# Reshaping a minibinder against an HTH IS408-type protein

The starting design was an 82-residue minibinder that laid its second and third helices against an HTH IS408-type domain-containing protein from a Clostridiales bacterium.

Target sequence: MSKVKEILRLKFDAGLSLRDIAASCNCGKSTVDDVLRRAQNAKISWPCDLNDKELLSLIYPPAEVRKVAAEPDLNYIFSEMKRKHVTLMLLWEEYKRDNPDGLMYTQFCERYRSFKKTNQISCILNIKPESQCR

Starting binder: QSRRELLKKAQKEFVRQFVLKSKNGPHARQLAAMARSSLKDGDYAYTAFAYRRLYLHYKHHGDKEAAEGARYMRDLFLLAAQ

Here is the predicted structure of the unmutated complex.
């Protein structure tokens, strides 16, 4: 039984204050306040049909659900860019097809440019990167 | 080599039927050029990979005939790569 579900029950079924909920659940008042605020932001209604794992995922969403765009496979892109006829526009469209919520083209190109700089063997060469992605 | 020349003929026919008539031609032409280049180099595995990408392209755009043609070409080059 998750403590999150008990906090919500005590708030909405029993109408207890934050202090009384904290005492009953043997946790800090700030923990109770945080759970209630997150539940409001997730628009969770009570009574709730969610199981404990589903509820916990809404209250404490994983990092990738927190709007982190899907990371491009930069090693694959770097390898493909060495081949004739390959452009970042093609690779981005294939990436975007598979990741509709992924990076926009400008962001994708910037991520590749940053990777290319980091992947260089020596910073002393200071080879000027091409402004268009090839 | 007789097999490579037959594969080149098959590729030319695929391009004529599906690539030159495609509404979304720039990407299809680009992938077809990649397939042509890799076939010229004798890299059948990469040629099959290029046709897999053509298949996904046509499937995404709802062109079922071109997608099936690209899948056939992919399978042809997968066999050639063995």
């Amino acid at each position: 039984m998750s403590k999150v579900k008990e906090i919500l029950r005590l708030k909405f079924d029993a109408g207890l204050s934050l202090r009384d909920i904290a005492a009953s659940c043997n946790c800090g008042k700030s923990t109770v306040d945080d759970v209630l605020r997150r539940a409001q932001n997730a628009k969770i209604s009570w009574p709730c049909d969610l199981n404990d794992k589903e509820l916990l995922s809404l209250i404490y969403p994983p990092a990738e659900v927190r709007k982190v765009a899907a990371e491009p496979d930069l090693n694959y892109i770097f390898s493909e860019m060495k081949r004739k006829h390959v452009t970042l526009m093609l690779l981005w469209e294939e990436y975007k097809r598979d990741n509709p919520d992924g990076l926009m083209y400008t962001q994708f190109c910037e991520r590749y440019r940053s990777f290319k700089k980091t992947n260089q063997i020596s910073c002393i060469l200071n080879i000027k990167p091409e402004s268009q992605c090839r | 080599q007789s097999r490579r020349e037959l594969l080149k003929k098959a590729q030319k026919e695929f391009v004529r039927q599906f690539v030159l008539k495609s509404k979304n031609g720039p990407h299809a032409r680009q992938l077809a050029a990649m397939a042509r280049s890799s076939l010229k180099d004798g890299d059948y595995a990469y040629t099959a990979f290029a046709y897999r990408r053509l298949y996904l392209h046509y499937k995404h755009h709802g062109d079922k005939e071109a997608a099936e043609g690209a899948r056939y070409m992919r399978d042809l080059f997968l066999l050639a790569a063995q």

On binder helix 2, His27, Gln30, Leu31 and Met34 gathered around the target's Leu90, while Ala33 rested against its His85. Gln30 also hydrogen-bonded to the target's Thr87 and His85 backbone. Helix 3 faced a more charged surface, where Tyr46 hydrogen-bonded to the target's Glu80 and Arg53 formed salt bridges with Glu80 and Glu94.

All structures and binding effects described here were computed, not measured. Each mutant was built from and compared with the best design so far, called the reference. Every change was in the binder, and residues mentioned from Tyr76 upward belong to the target.

## 1. His27 to Leu, Ala33 to His

This mutant was predicted to bind much more weakly than the starting design. His27 had touched the target's Leu90 and hydrogen-bonded to Glu93, which leucine cannot do. Histidine at 33 may have crowded the target's His85. The mutant could not be placed reliably, so both explanations remained tentative.

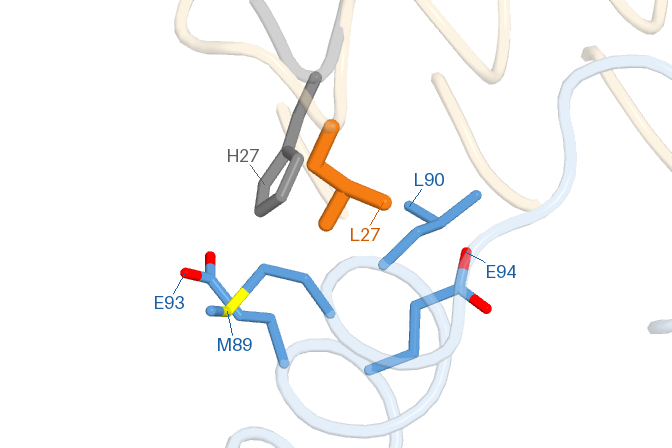
His27 to Leu overlaid on the earlier pose near Leu90 and Glu93, with the old side chain gray, the new one orange and target residues blue. Each close-up shows one of several predicted models, with close polar atoms joined by dashes; the discussion ignores those that don't recur across predictions.

## 2. Phe49 to Met, His60 to Tyr

Predicted binding again became much weaker. Phe49 had leaned against the target's Tyr76, and His60 against Arg97. Methionine gave up a flat aromatic face and tyrosine added bulk, but without a dependable model of the complex, neither could be singled out.

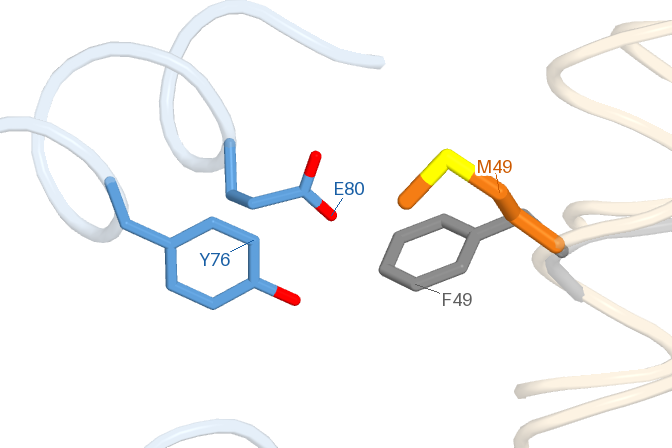
Phe49 to Met beside the target's Tyr76 and Glu80.

## 3. His27 to Met, Phe49 to His

This pair was predicted to bind more tightly and became the reference. Met27 gave up the hydrogen bond to the target's Glu93 but lay against Leu90, Glu93 and now Glu94. Its flexible, unbranched chain may have fitted where leucine's did not. His49 kept a ring against Tyr76 and added a hydrogen bond to it, which neither phenylalanine nor methionine readily offers. Either change, or both, could have supplied the gain.

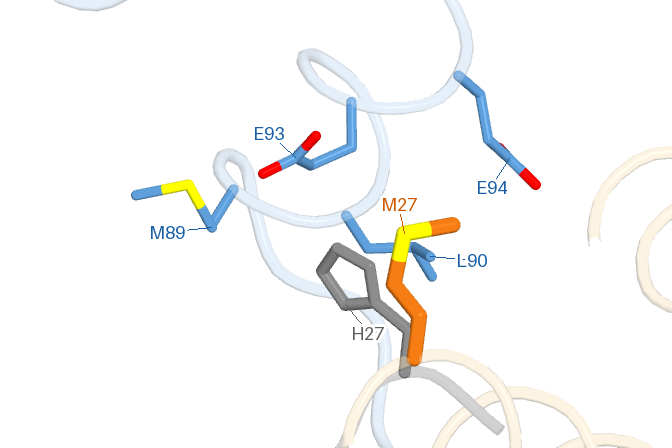
His27 to Met among the target's Met89, Leu90, Glu93 and Glu94.

## 4. Tyr46 to Ile, Arg53 to Leu

The mutant was predicted to bind far more weakly, and no trustworthy pose emerged. Tyr46 had hydrogen-bonded to the target's Glu80 and rested against Arg83, while Arg53 had paired with Glu80 and Glu94. Hydrocarbon side chains probably left those carboxylates without polar partners.

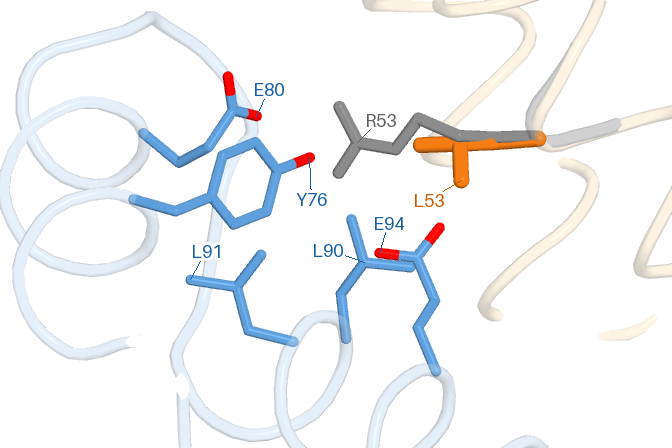
Arg53 to Leu overlaid on the earlier pose near the target's Glu80 and Glu94.

## 5. Asp43 to Val, Arg53 to Lys

Much weaker binding was predicted here too. In the reference, the binder's loop residue Asp43 formed a salt bridge with the target's Arg83, which valine cannot make. Lysine kept the charge at 53 but lacked arginine's broad guanidinium group, which is well suited to spanning Glu80 and Glu94. The mutant's placement was uncertain, and either loss might have mattered.

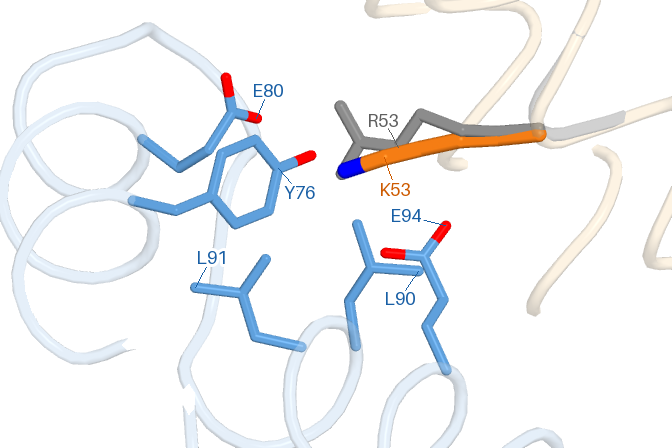
Arg53 to Lys overlaid on the earlier pose near the target's Glu80 and Glu94.

## 6. Gln30 to His, Leu56 to Lys

These changes gave a mutant predicted to bind much more weakly, with no clear seat on the target. A rigid histidine ring may have been unable to reproduce Gln30's hydrogen bonds to Thr87 and the His85 backbone. Leu56 had touched the target's Arg97, so lysine also risked bringing like charges together.

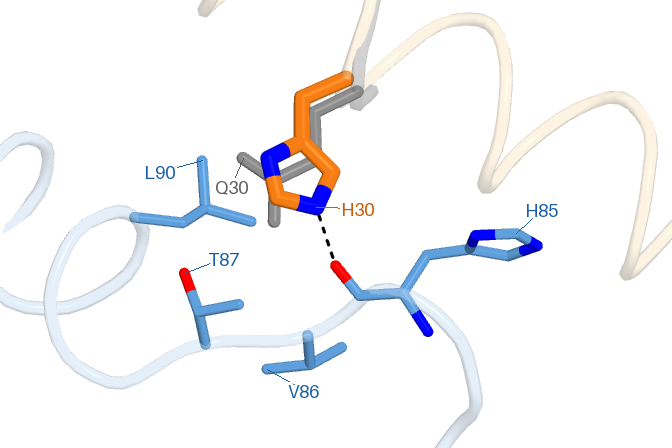
Gln30 to His beside the target's His85, Thr87 and Leu90.

## 7. Lys23 to Glu, Leu31 to Tyr

Tighter binding was predicted, and this mutant became the reference, carrying Met27 and His49 with it. Leu31 had touched only the target's Leu90. Tyr31 kept that contact and extended to Glu94, lying against it and donating a hydrogen bond. A ring tipped with a hydroxyl suits such a boundary between nonpolar and acidic surface.

Arg53 lost its close packing against Glu94 but kept the salt bridge, and Leu56 eased away from Arg97. Loop position 23 made no lasting target contact with either residue, so Tyr31 was the likelier contributor, although it was not tested alone.

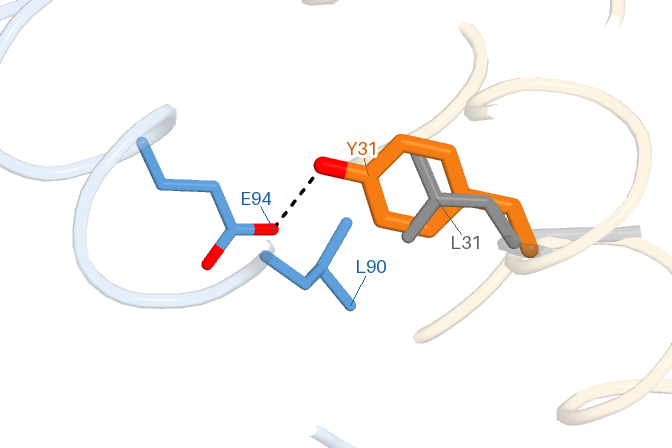
Leu31 to Tyr beside the target's Leu90 and Glu94.

## 8. Gln30 to Lys, Tyr46 to Asp

This mutant was predicted to bind far more weakly than the new reference. Lys30 still touched the target's Leu90 but traded its hydrogen bonds to His85 and Thr87 for a salt bridge with Glu93. Asp46 paired with Arg83 and lost the hold on Glu80.

Elsewhere, the binder's Asp41 gained a salt bridge to Lys84, and Ser37 and His49 found new hydrogen bonds. However, Ala33 left His85, Met34 left Val86, and Asp43 lost Arg83. The new polar pairings apparently did not make up for the original fit.

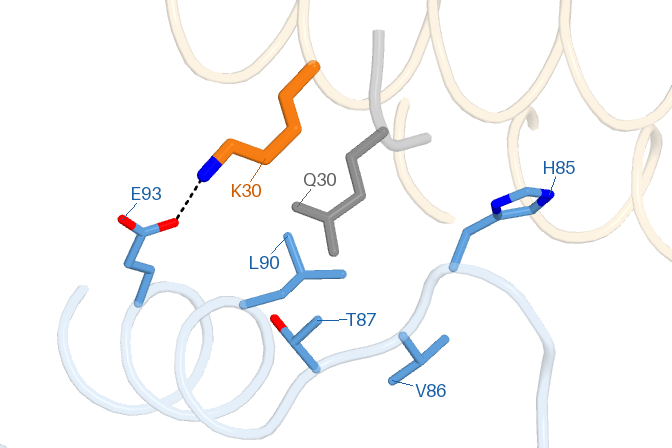
Gln30 to Lys near the target's His85, Thr87, Leu90 and Glu93.

## 9. Met34 to Leu, Ser37 to Gly

The prediction was for much weaker binding. Met34 had stretched across the target's His85, Val86 and Leu90, whereas the shorter, branched leucine reached only Val86. Ser37 had merely grazed Lys84 and His85, and glycine made no lasting contact. Lost packing was a plausible cause, though glycine may also have loosened helix 2.

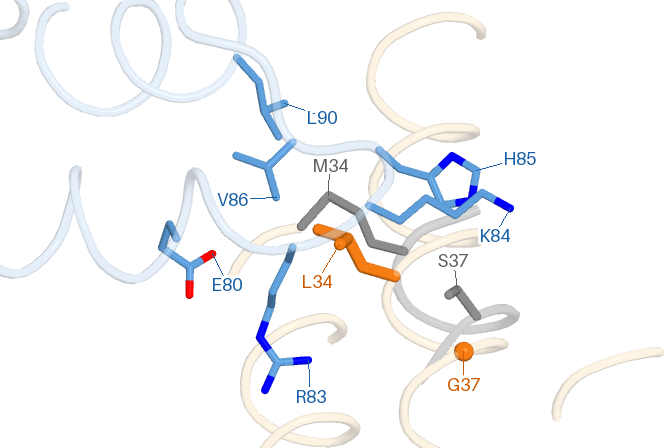
Met34 to Leu and Ser37 to Gly near the target's Lys84, His85, Val86 and Leu90.

## 10. Tyr31 to Leu, Ser37 to Asp

With this pair, the binder was predicted to hold far more weakly. Restoring leucine kept the contact with the target's Leu90 but removed the packing and hydrogen bond at Glu94. Asp37 gained a hydrogen bond to His85 and Leu56 returned to Arg97, while Asp43 lost Arg83. The result supported a role for Tyr31, though Asp37 could have carried its own cost.

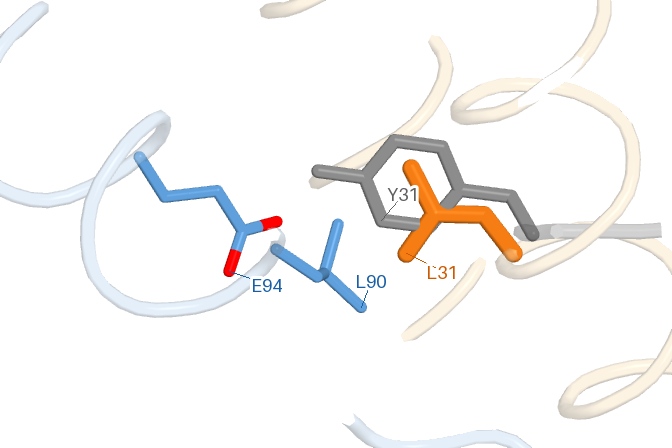
Tyr31 to Leu beside the target's Leu90 and Glu94.

## 11. Gln30 to Asn, Tyr31 to His

Both replacements were polar, and the mutant was predicted to bind much more weakly. No reliable pose was found. Each side chain was shorter than its predecessor, so Asn30 may have fallen short of the target's His85 and Thr87, and His31 of Glu94.

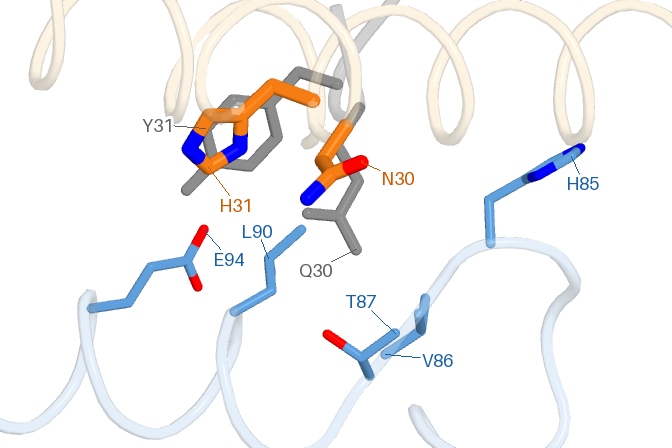
Gln30 to Asn and Tyr31 to His near the target's His85, Thr87, Leu90 and Glu94.

## 12. Ser37 to Ala, Tyr46 to Phe

Predicted binding was far weaker, and the complex could not be modelled with confidence. Each change removed just a hydroxyl. Ser37 had only brushed the target, whereas Tyr46 had hydrogen-bonded to Glu80. That made the tyrosine hydroxyl the likelier loss and suggested that a ring alone was not enough.

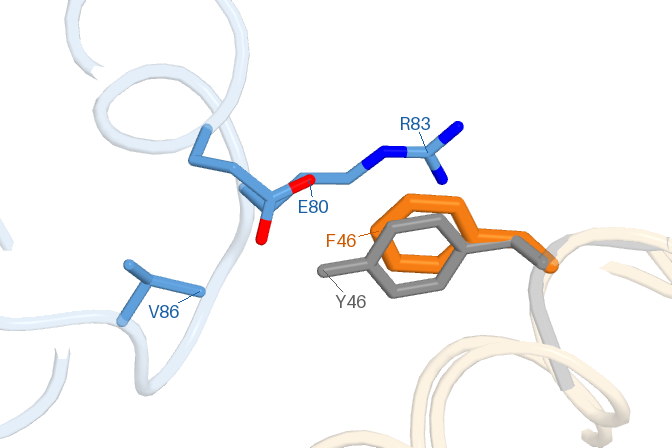
Tyr46 to Phe overlaid on the earlier pose near the target's Glu80, Arg83 and Val86.

## 13. Gln30 to Asn, Leu56 to Tyr

This mutant was also predicted to bind much more weakly. Asn30 still touched the target's Leu90, but the hydrogen bonds to Thr87 and the His85 backbone were gone. Tyr56 only skimmed Arg97, as leucine had. The contacts therefore pointed toward position 30, where the same amide on a chain one carbon shorter seemed unable to reach its partners.

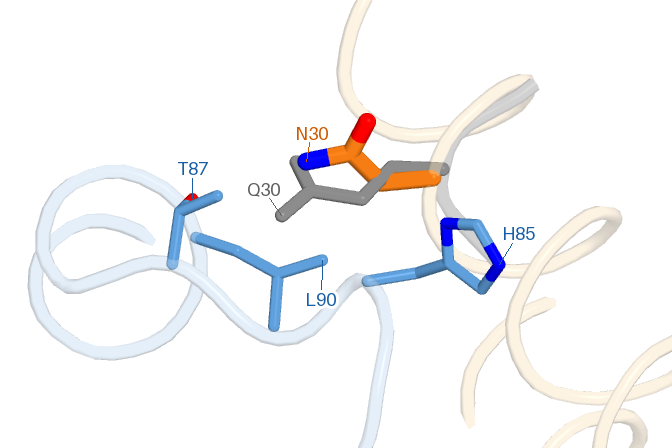
Gln30 to Asn near the target's His85, Thr87 and Leu90, with the old binder overlaid on the new pose.

## 14. Gln30 to Ile, Tyr31 to Asp

The pair was predicted to bind far more weakly and gave no convincing placement. Isoleucine could not supply Gln30's hydrogen bonds to the target loop. Aspartate removed the ring from Leu90 and probably put a negative charge near Glu94, where tyrosine had been a donor.

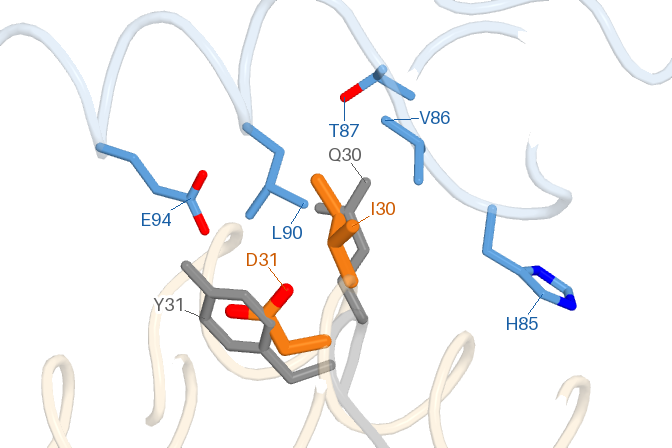
Gln30 to Ile and Tyr31 to Asp overlaid on the earlier pose near the target's His85, Thr87, Leu90 and Glu94.

## 15. Ala33 to Leu, Tyr46 to Ser

Much weaker binding was predicted. Leu33 lost alanine's contact with the target's His85, and Ser46 reached neither Glu80 nor Arg83. Although unchanged, Gln30 lost its hydrogen bonds and Met34 left Val86, while Ser37 engaged His85 and Asp41 paired with Lys84. The binder seemed to have shifted, perhaps pushed by the larger residue at 33 or released by the smaller one at 46.

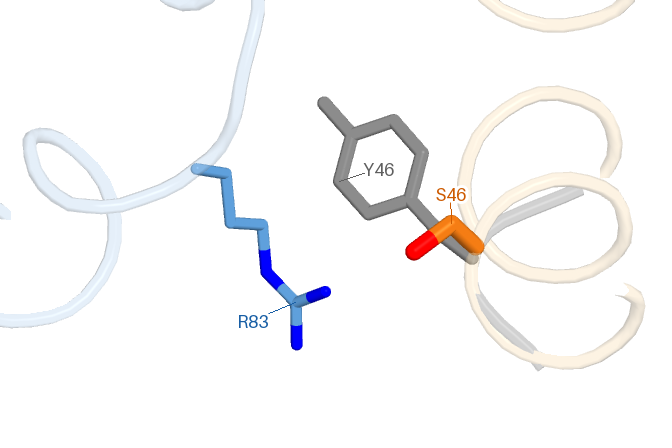
Tyr46 to Ser near the target's Arg83, with the old binder overlaid on the new pose.

## 16. Met34 to Phe, Arg53 to Phe

This mutant was predicted to bind far more weakly, and its position on the target remained unresolved. A stiff ring may not have followed the surface that Met34 covered across His85, Val86 and Leu90. At 53, phenylalanine had no charge to offer Glu80 and Glu94.

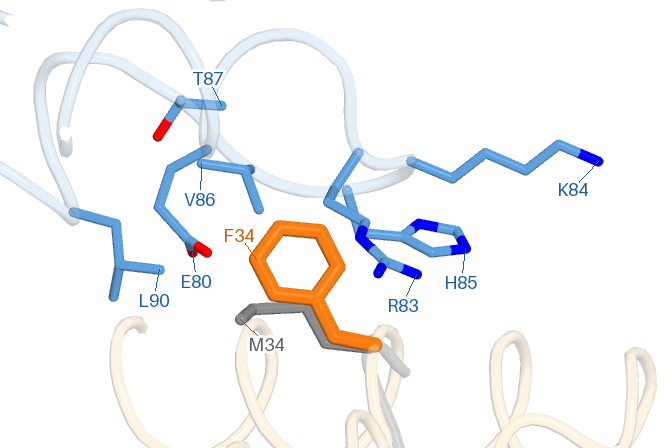
Met34 to Phe overlaid on the earlier pose near the target's His85, Val86 and Leu90.

## What this target wants from a binder

The best design was mutant 7, which carried Lys23 to Glu, His27 to Met, Leu31 to Tyr and Phe49 to His. It was predicted to bind far more tightly than the start, with a confidently modelled interface.

Final binder: QSRRELLKKAQKEFVRQFVLKSENGPMARQYAAMARSSLKDGDYAYTAHAYRRLYLHYKHHGDKEAAEGARYMRDLFLLAAQ

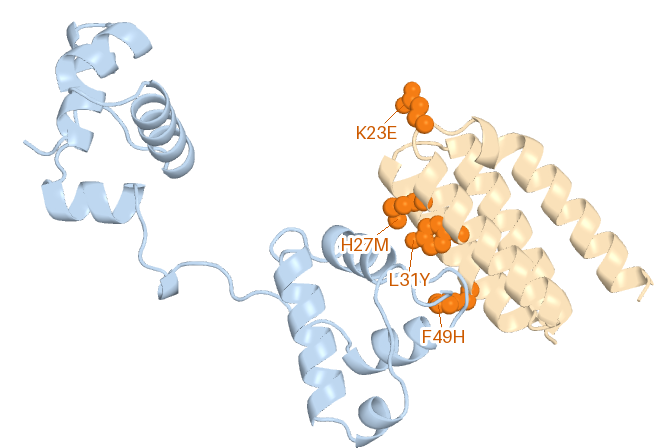
The final complex, with the target pale blue, the binder pale orange and side chains that differ from the start as orange spheres.

Because changes came in pairs, the preferences at single positions were inferences. On binder helix 2, the predictions favored flexible methionines at 27 and 34 around the target's Leu90, and a tyrosine at 31 that also reached Glu94. Position 30 called for glutamine's length and amide to meet Thr87 and the His85 backbone, and position 33 for a small residue against His85.

On helix 3, they favored side chains that combined reach or a flat face with a polar group: Tyr46 for the target's Glu80, His49 for Tyr76, and Arg53 for Glu80 and Glu94. The binder's Asp43 and His60 completed the interface at Arg83 and Arg97.

The predictions argued against shortening the side chains at 30, 31, 34 or 46, adding bulk at 33, or stripping polar groups from residues facing the target's glutamates. New salt bridges were no substitute for the hydrogen bonds and close packing around Glu80, the His85 loop and Leu90.